Student: The target is ComR, an HTH-type transcriptional repressor from Bacillota: MGRSKEFDTDKALIQAMELFWSNGYEKTSIQDLLDVMGIHRKSLYDTFGDKHELYMEAVKRYQQIVERNIKKQLIQGSSIKEIIKNLFYMIIDNERFRKHGCLFVNMAVELSACDDEAKTRSIEHYKNIETLFYELLLQGQETGEIGANKDATMLAQYFLNSWTGIRVLGKTLNDRKVFENIIEATLSILD

The starting design is an 88-residue minibinder: NPFLKLFGTDELRQMLKAIKVAEDAAAGKMDYQVKKLARLEAKYTPGDKDIERKMDATIAVLMGYQAEFFGLKKFAFQIREQLKANAQ

Where do they meet?

Tutor: The binder's third helix runs past the target's basic Arg61, Arg68 and Lys71, over Ile75 and the following loop, to Glu142 and Thr143. Its second helix meets target Lys72 and Gln76. Every structure and outcome here is computed, with none measured in an experiment.

Student: The first step pairs I59V and K73H in the third helix. Ile59 touches target Lys71 and Ile75, and Lys73 touches target Thr143. What happens?

Tutor: Predicted binding is weaker, so the starting design remains the current lead. Val59 keeps target Ile75 but loses Lys71, His73 keeps its partner, and binder Lys74 gains a salt bridge to target Glu142. Valine's shorter reach may be responsible, though the substitutions cannot be separated.

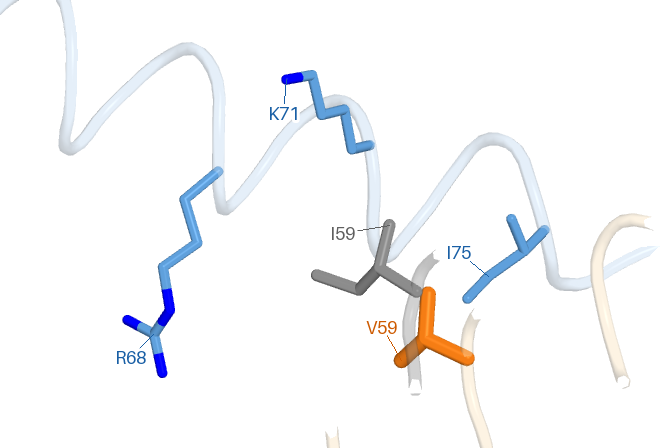
I59V beside target Arg68, Lys71 and Ile75, with the old side chain gray, the new one orange and target residues blue. Each close-up shows one of several predicted models, with close polar atoms joined by dashes; only those that persist from model to model count as bonds in the text.

Student: Leu37, in the second helix, rests against target Lys72. What about L37Q?

Tutor: It is predicted to be neutral and is not kept. Gln37 has no stable partner, suggesting that the leucine contact contributes little.

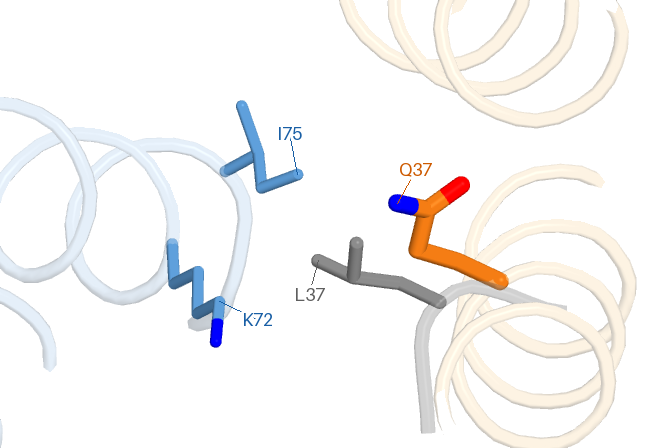
L37Q near target Lys72 and Ile75.

Student: And D10E? The binder's Asp10, in the second helix, makes no lasting target contact.

Tutor: Predicted affinity hardly moves, and the lead stands. Glu10 also makes none, and it preserves the charge.

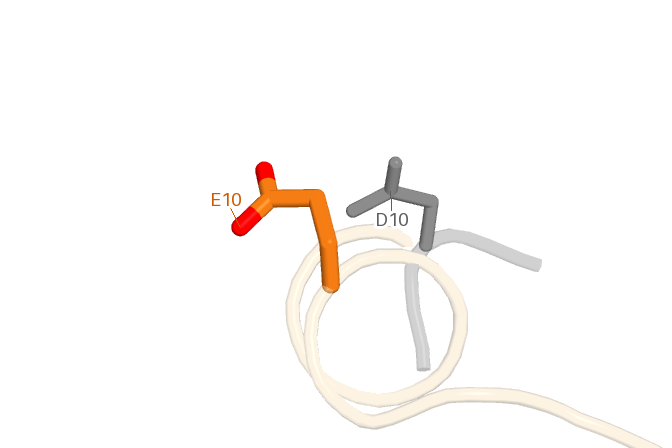
D10E, with no target residue close enough to draw.

Student: Lys49, in the third helix, only grazes target Asp10. What does K49R do?

Tutor: Predicted affinity rises sharply, making this the current lead. Arg49 forms a salt bridge with target Asp10 and lies against both it and Arg61, despite the latter's like charge. Binder Glu52 gains a bridge to target Arg68, while binder Ile59 and Met63 reach target Lys72 and Leu74, respectively. Arginine's broad charged group may anchor this end and settle the whole helix.

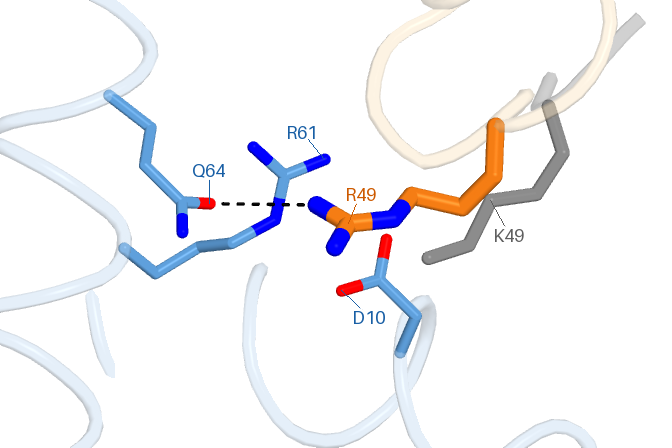
K49R among target Asp10, Arg61 and Gln64.

Student: Further along, Met55 brushes target Arg68. How does M55R fare?

Tutor: It is a much poorer predicted binder. Arg55 finds no steady partner, and the bridges from binder Glu41 to target Lys72 and binder Arg49 to target Asp10 disappear. Repulsion from the basic patch probably shifts the binder.

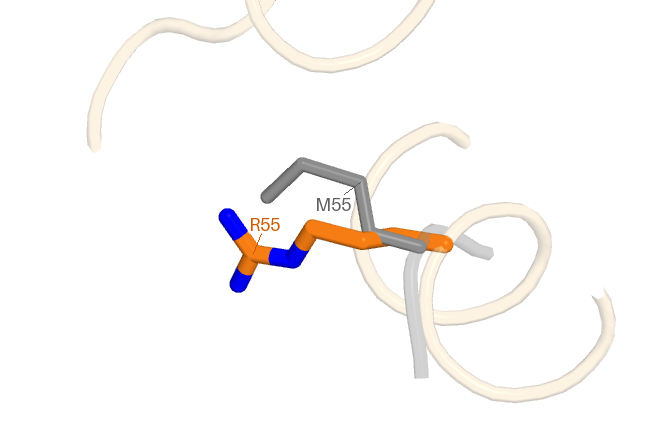
M55R, with the old binder laid onto the new pose and no target residue near enough to draw.

Student: Glu52, on that helix, bridges target Arg61 and Arg68 and sits near target Asp10. What follows from E52P?

Tutor: It is expected to hurt. Pro52 holds neither arginine, and binder Arg49 loses target Asp10. Proline removes the complementary charge and may also distort the helix.

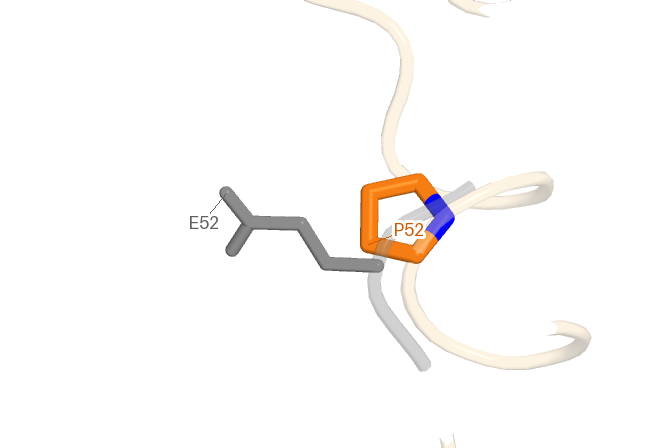
E52P, with the old binder overlaid on the new pose and no target residue within drawing range.

Student: Binder Lys74, later in that helix, lies against target Glu142. What about K74Y?

Tutor: Predicted binding is far weaker. Tyr74 still touches that glutamate, so the contacts do not explain the drop. Losing a positive charge near an acid is one possibility.

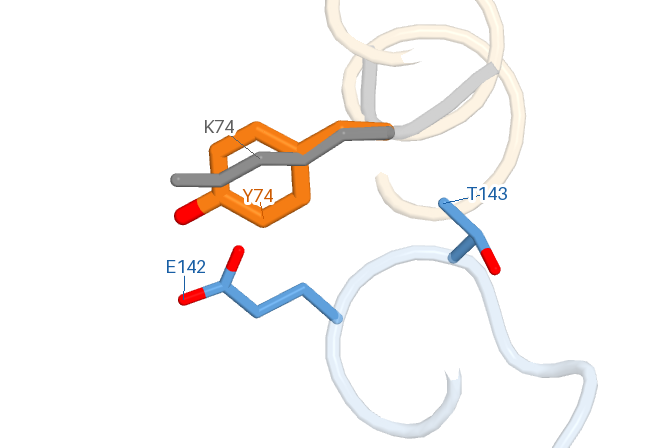
K74Y beside target Glu142 and Thr143.

Student: In the current lead, Leu37 only skims target Ile75. What does L37Y give?

Tutor: A poorer predicted binder. Tyr37 meets target Lys72, but packing is lost between binder Arg49 and target Asp10, and between binder Glu52 and target Arg68. Since glutamine is tolerated here, the ring's bulk may be nudging the binder aside.

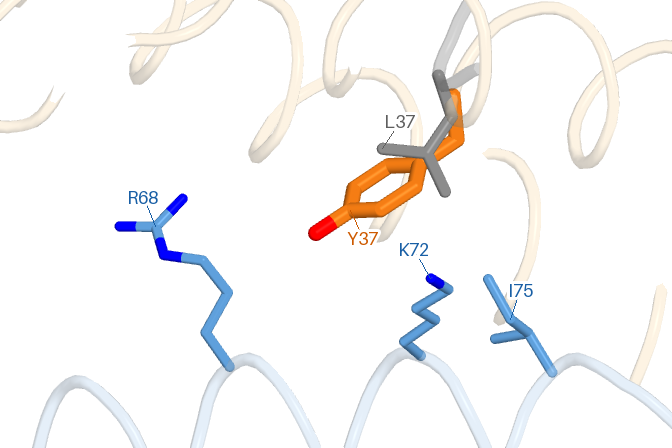
L37Y with target Arg68, Lys72 and Ile75.

Student: Met30, also in the second helix, has only a glancing contact with target Ile75. And M30R?

Tutor: It is predicted to be beneficial and joins K49R in the current lead. Arg30 hydrogen-bonds to target Ser78 and the backbone of Gly77, while binder Pro46 gains contact with target Ile14. A long hydrogen-bond donor seems to suit the oxygens of this target loop.

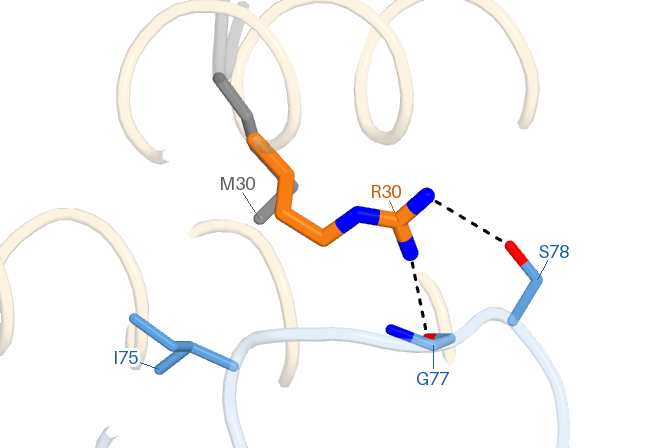
M30R near target Ile75, Gly77 and Ser78.

Student: Ile59 now sits against target Arg68, Lys71 and Lys72. What happens with I59K?

Tutor: Predicted affinity falls steeply. The variant cannot be placed reliably on the target, so its contacts are unknown. Isoleucine probably suits the hydrocarbon stems of those side chains, whereas lysine would be repelled by their charged tips.

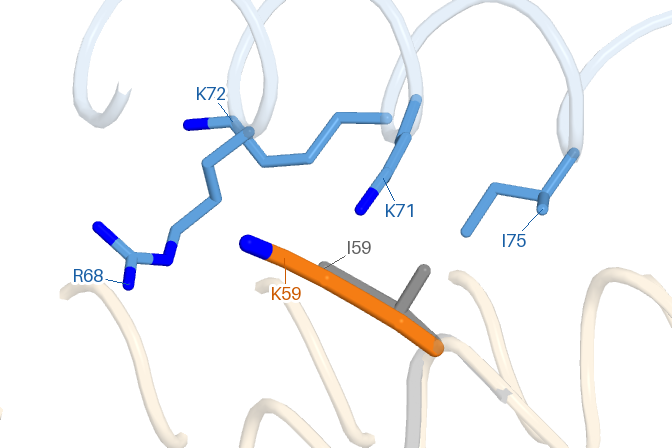
I59K laid onto the earlier design's pose, with target Arg68, Lys71, Lys72 and Ile75.

Student: Phe70, in the third helix, contacts target Ser78, Ser79, Ile80, Ile83 and Gln139. How about F70M?

Tutor: It is predicted to be deleterious. Met70 retains only target Ser79 and Gln139, and hydrogen bonds from binder Arg30 to target Ser78 and binder Gln66 to target Leu74 are lost. The ring likely fills this partly hydrophobic patch better than a flexible chain does.

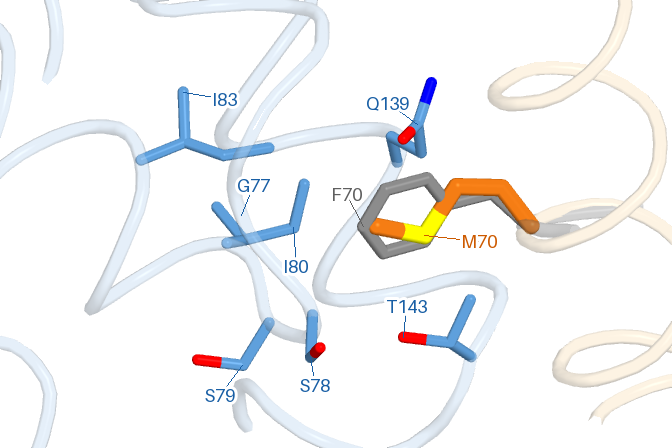
F70M among target Ser78, Ser79, Ile80, Ile83 and Gln139.

Student: The next step combines G47V and M63L. Gly47, in a loop, grazes target Asp10, Ile14 and Arg61; Met63, in the third helix, touches target Lys71, Leu74 and Ile75. The result?

Tutor: Predicted binding is about the same, and neither is kept. Val47 meets target Lys11, Leu63 retains only target Ile75, and the backbone of binder Pro46 hydrogen-bonds to target Arg61. Gains and losses may cancel, or all be minor.

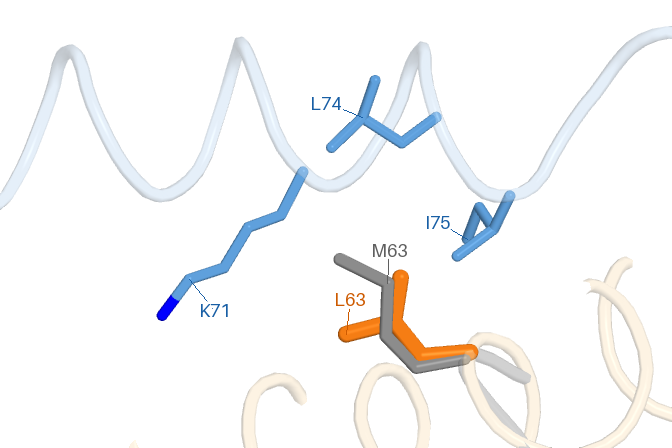
M63L beside target Lys71, Leu74 and Ile75.

Student: What about E52R with Q66L, both in the third helix? Glu52 bridges target Arg61 and touches Arg68; Gln66 hydrogen-bonds to the target backbone at Leu74 and Gly77 and touches Ile75.

Tutor: Together they are expected to hurt badly, and no dependable arrangement of the complex emerges. One puts a positive charge beside arginines and the other removes a hydrogen-bonding amide, so either or both could be responsible.

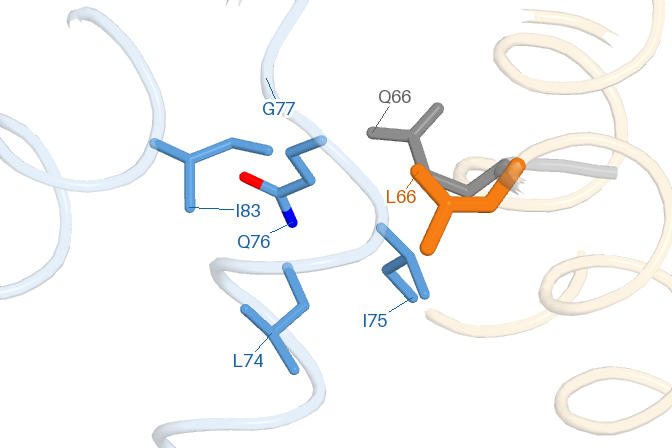
Q66L with target Leu74, Ile75, Gln76, Gly77 and Ile83.

Student: And P46L with L62A? Pro46, in the loop, touches target Ile14, and Leu62, in the third helix, touches target Ile75.

Tutor: Predicted binding is stronger, and both enter the current lead. Leu46 spans target Ile14 and Ile65. Ala62 still meets target Ile75, now joined by binder Val34, although binder Met63 loses target Leu74. Leucine may add hydrophobic burial and alanine may allow a closer fit, but the credit belongs to the pair.

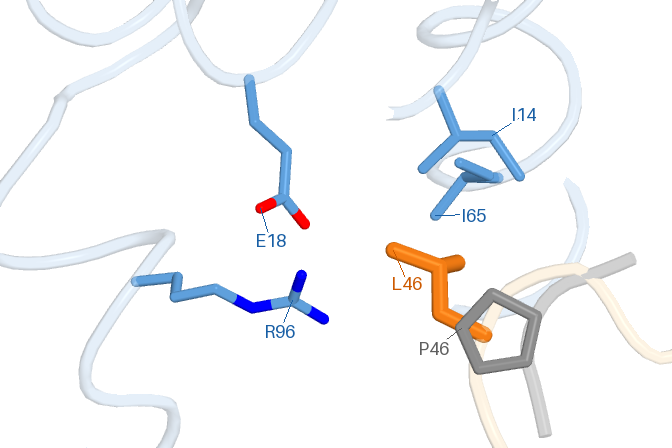
P46L near target Ile14, Glu18, Ile65 and Arg96.

Student: Lys73 now hydrogen-bonds to the backbone of target Ser78 and rests on Thr143. What does K73Q do?

Tutor: It is predicted to be neutral, leaving the lead unchanged. Gln73 keeps only target Thr143, and binder Gln66 slips off target Ile75. The lysine's hydrogen bond appears dispensable.

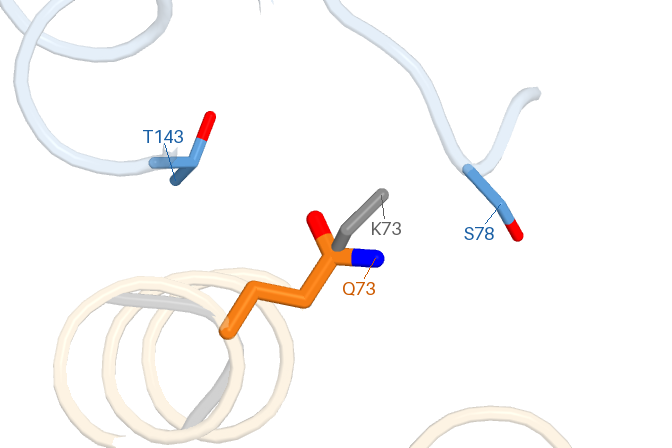
K73Q beside target Ser78 and Thr143.

Student: How about M63E with R80K, in the third helix? Met63 touches target Lys71 and Ile75, while Arg80 just reaches target Thr143.

Tutor: Predicted affinity stays level, so neither is carried forward. Glu63 only brushes the same partners, and Lys80 has no steady one. Both positions seem secondary.

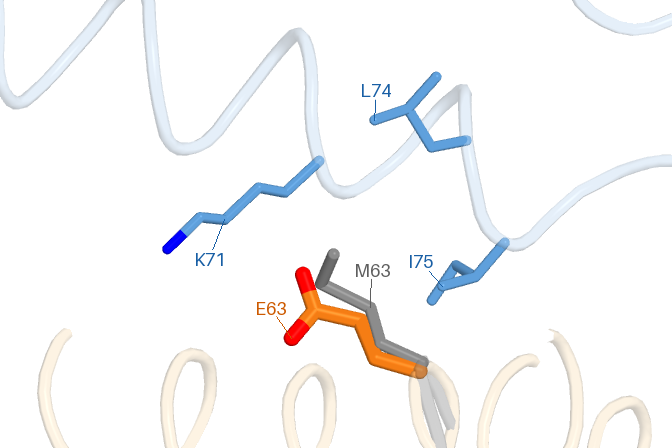
M63E with target Lys71, Leu74 and Ile75.

Student: Glu41, in the second helix, lies along target Lys72 and forms a salt bridge with it. And E41D?

Tutor: No real change is expected, and Glu41 stays. Asp41 keeps the bridge without the packing, while binder Leu46 picks up target Glu18. The shorter acid apparently suffices.

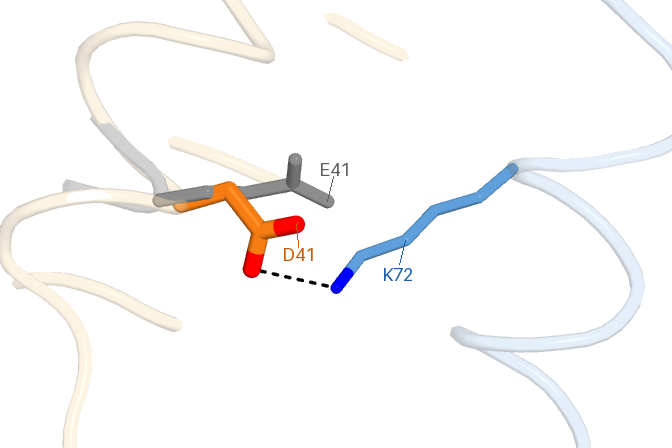
E41D beside target Lys72.

Student: Gly47 still lightly touches target Asp10, Ile14 and Arg61. What about G47Y?

Tutor: It is an equivalent predicted binder and is not adopted. Tyr47 lies against target Lys11 and Ile14, perhaps too peripherally for the added contact to matter.

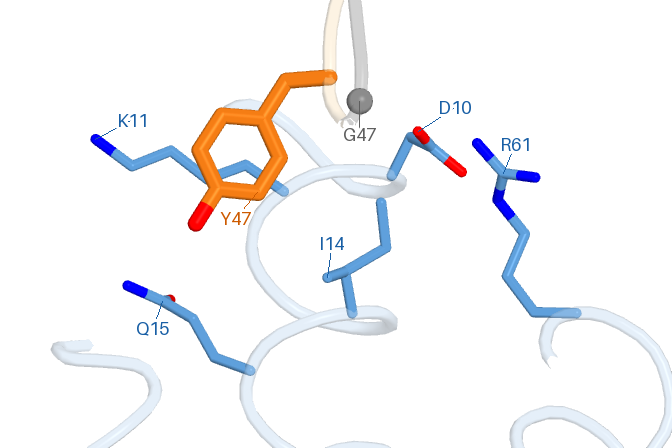
G47Y among target Asp10, Lys11, Ile14, Gln15 and Arg61.

Student: Which design ranks highest overall?

Tutor: The one carrying M30R, P46L, K49R and L62A, a far better predicted binder than the start, with a confidently modelled interface: NPFLKLFGTDELRQMLKAIKVAEDAAAGKRDYQVKKLARLEAKYTLGDRDIERKMDATIAVAMGYQAEFFGLKKFAFQIREQLKANAQ

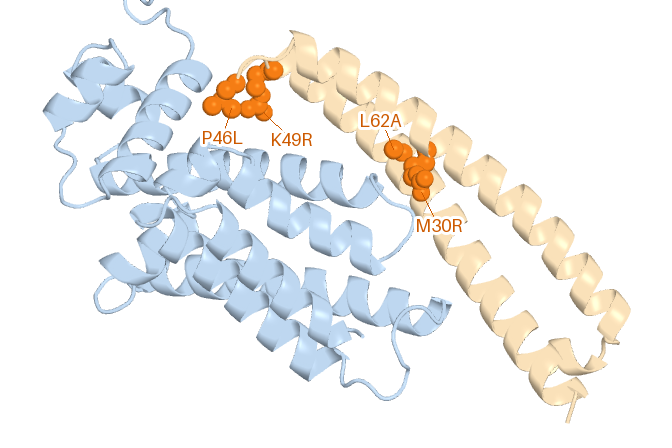
The whole final complex, with the target pale blue, the binder pale orange and side chains that differ from the start as orange spheres.

Student: What does this target want from a binder?

Tutor: The predictions favor charges matched to their surroundings: binder Arg49 at target Asp10, binder Glu52 at target Arg61 and Arg68, and binder Lys74 near target Glu142. They also favor isoleucine at binder position 59 against the stems of the basic patch, and phenylalanine at 70 against target Ile80 and Ile83. The target loop around Gly77 suits hydrogen-bond donors, namely binder Arg30 and possibly Gln66, whose role is not isolated. Binder Leu46 and the small Ala62 are favored as a pair.

Binder positions 41, 47, 63 and 73 tolerate some change. The predictions argue against positive charge at 55 or 59, proline at 52, a flexible replacement for the ring at 70, and tyrosine at 37 or 74.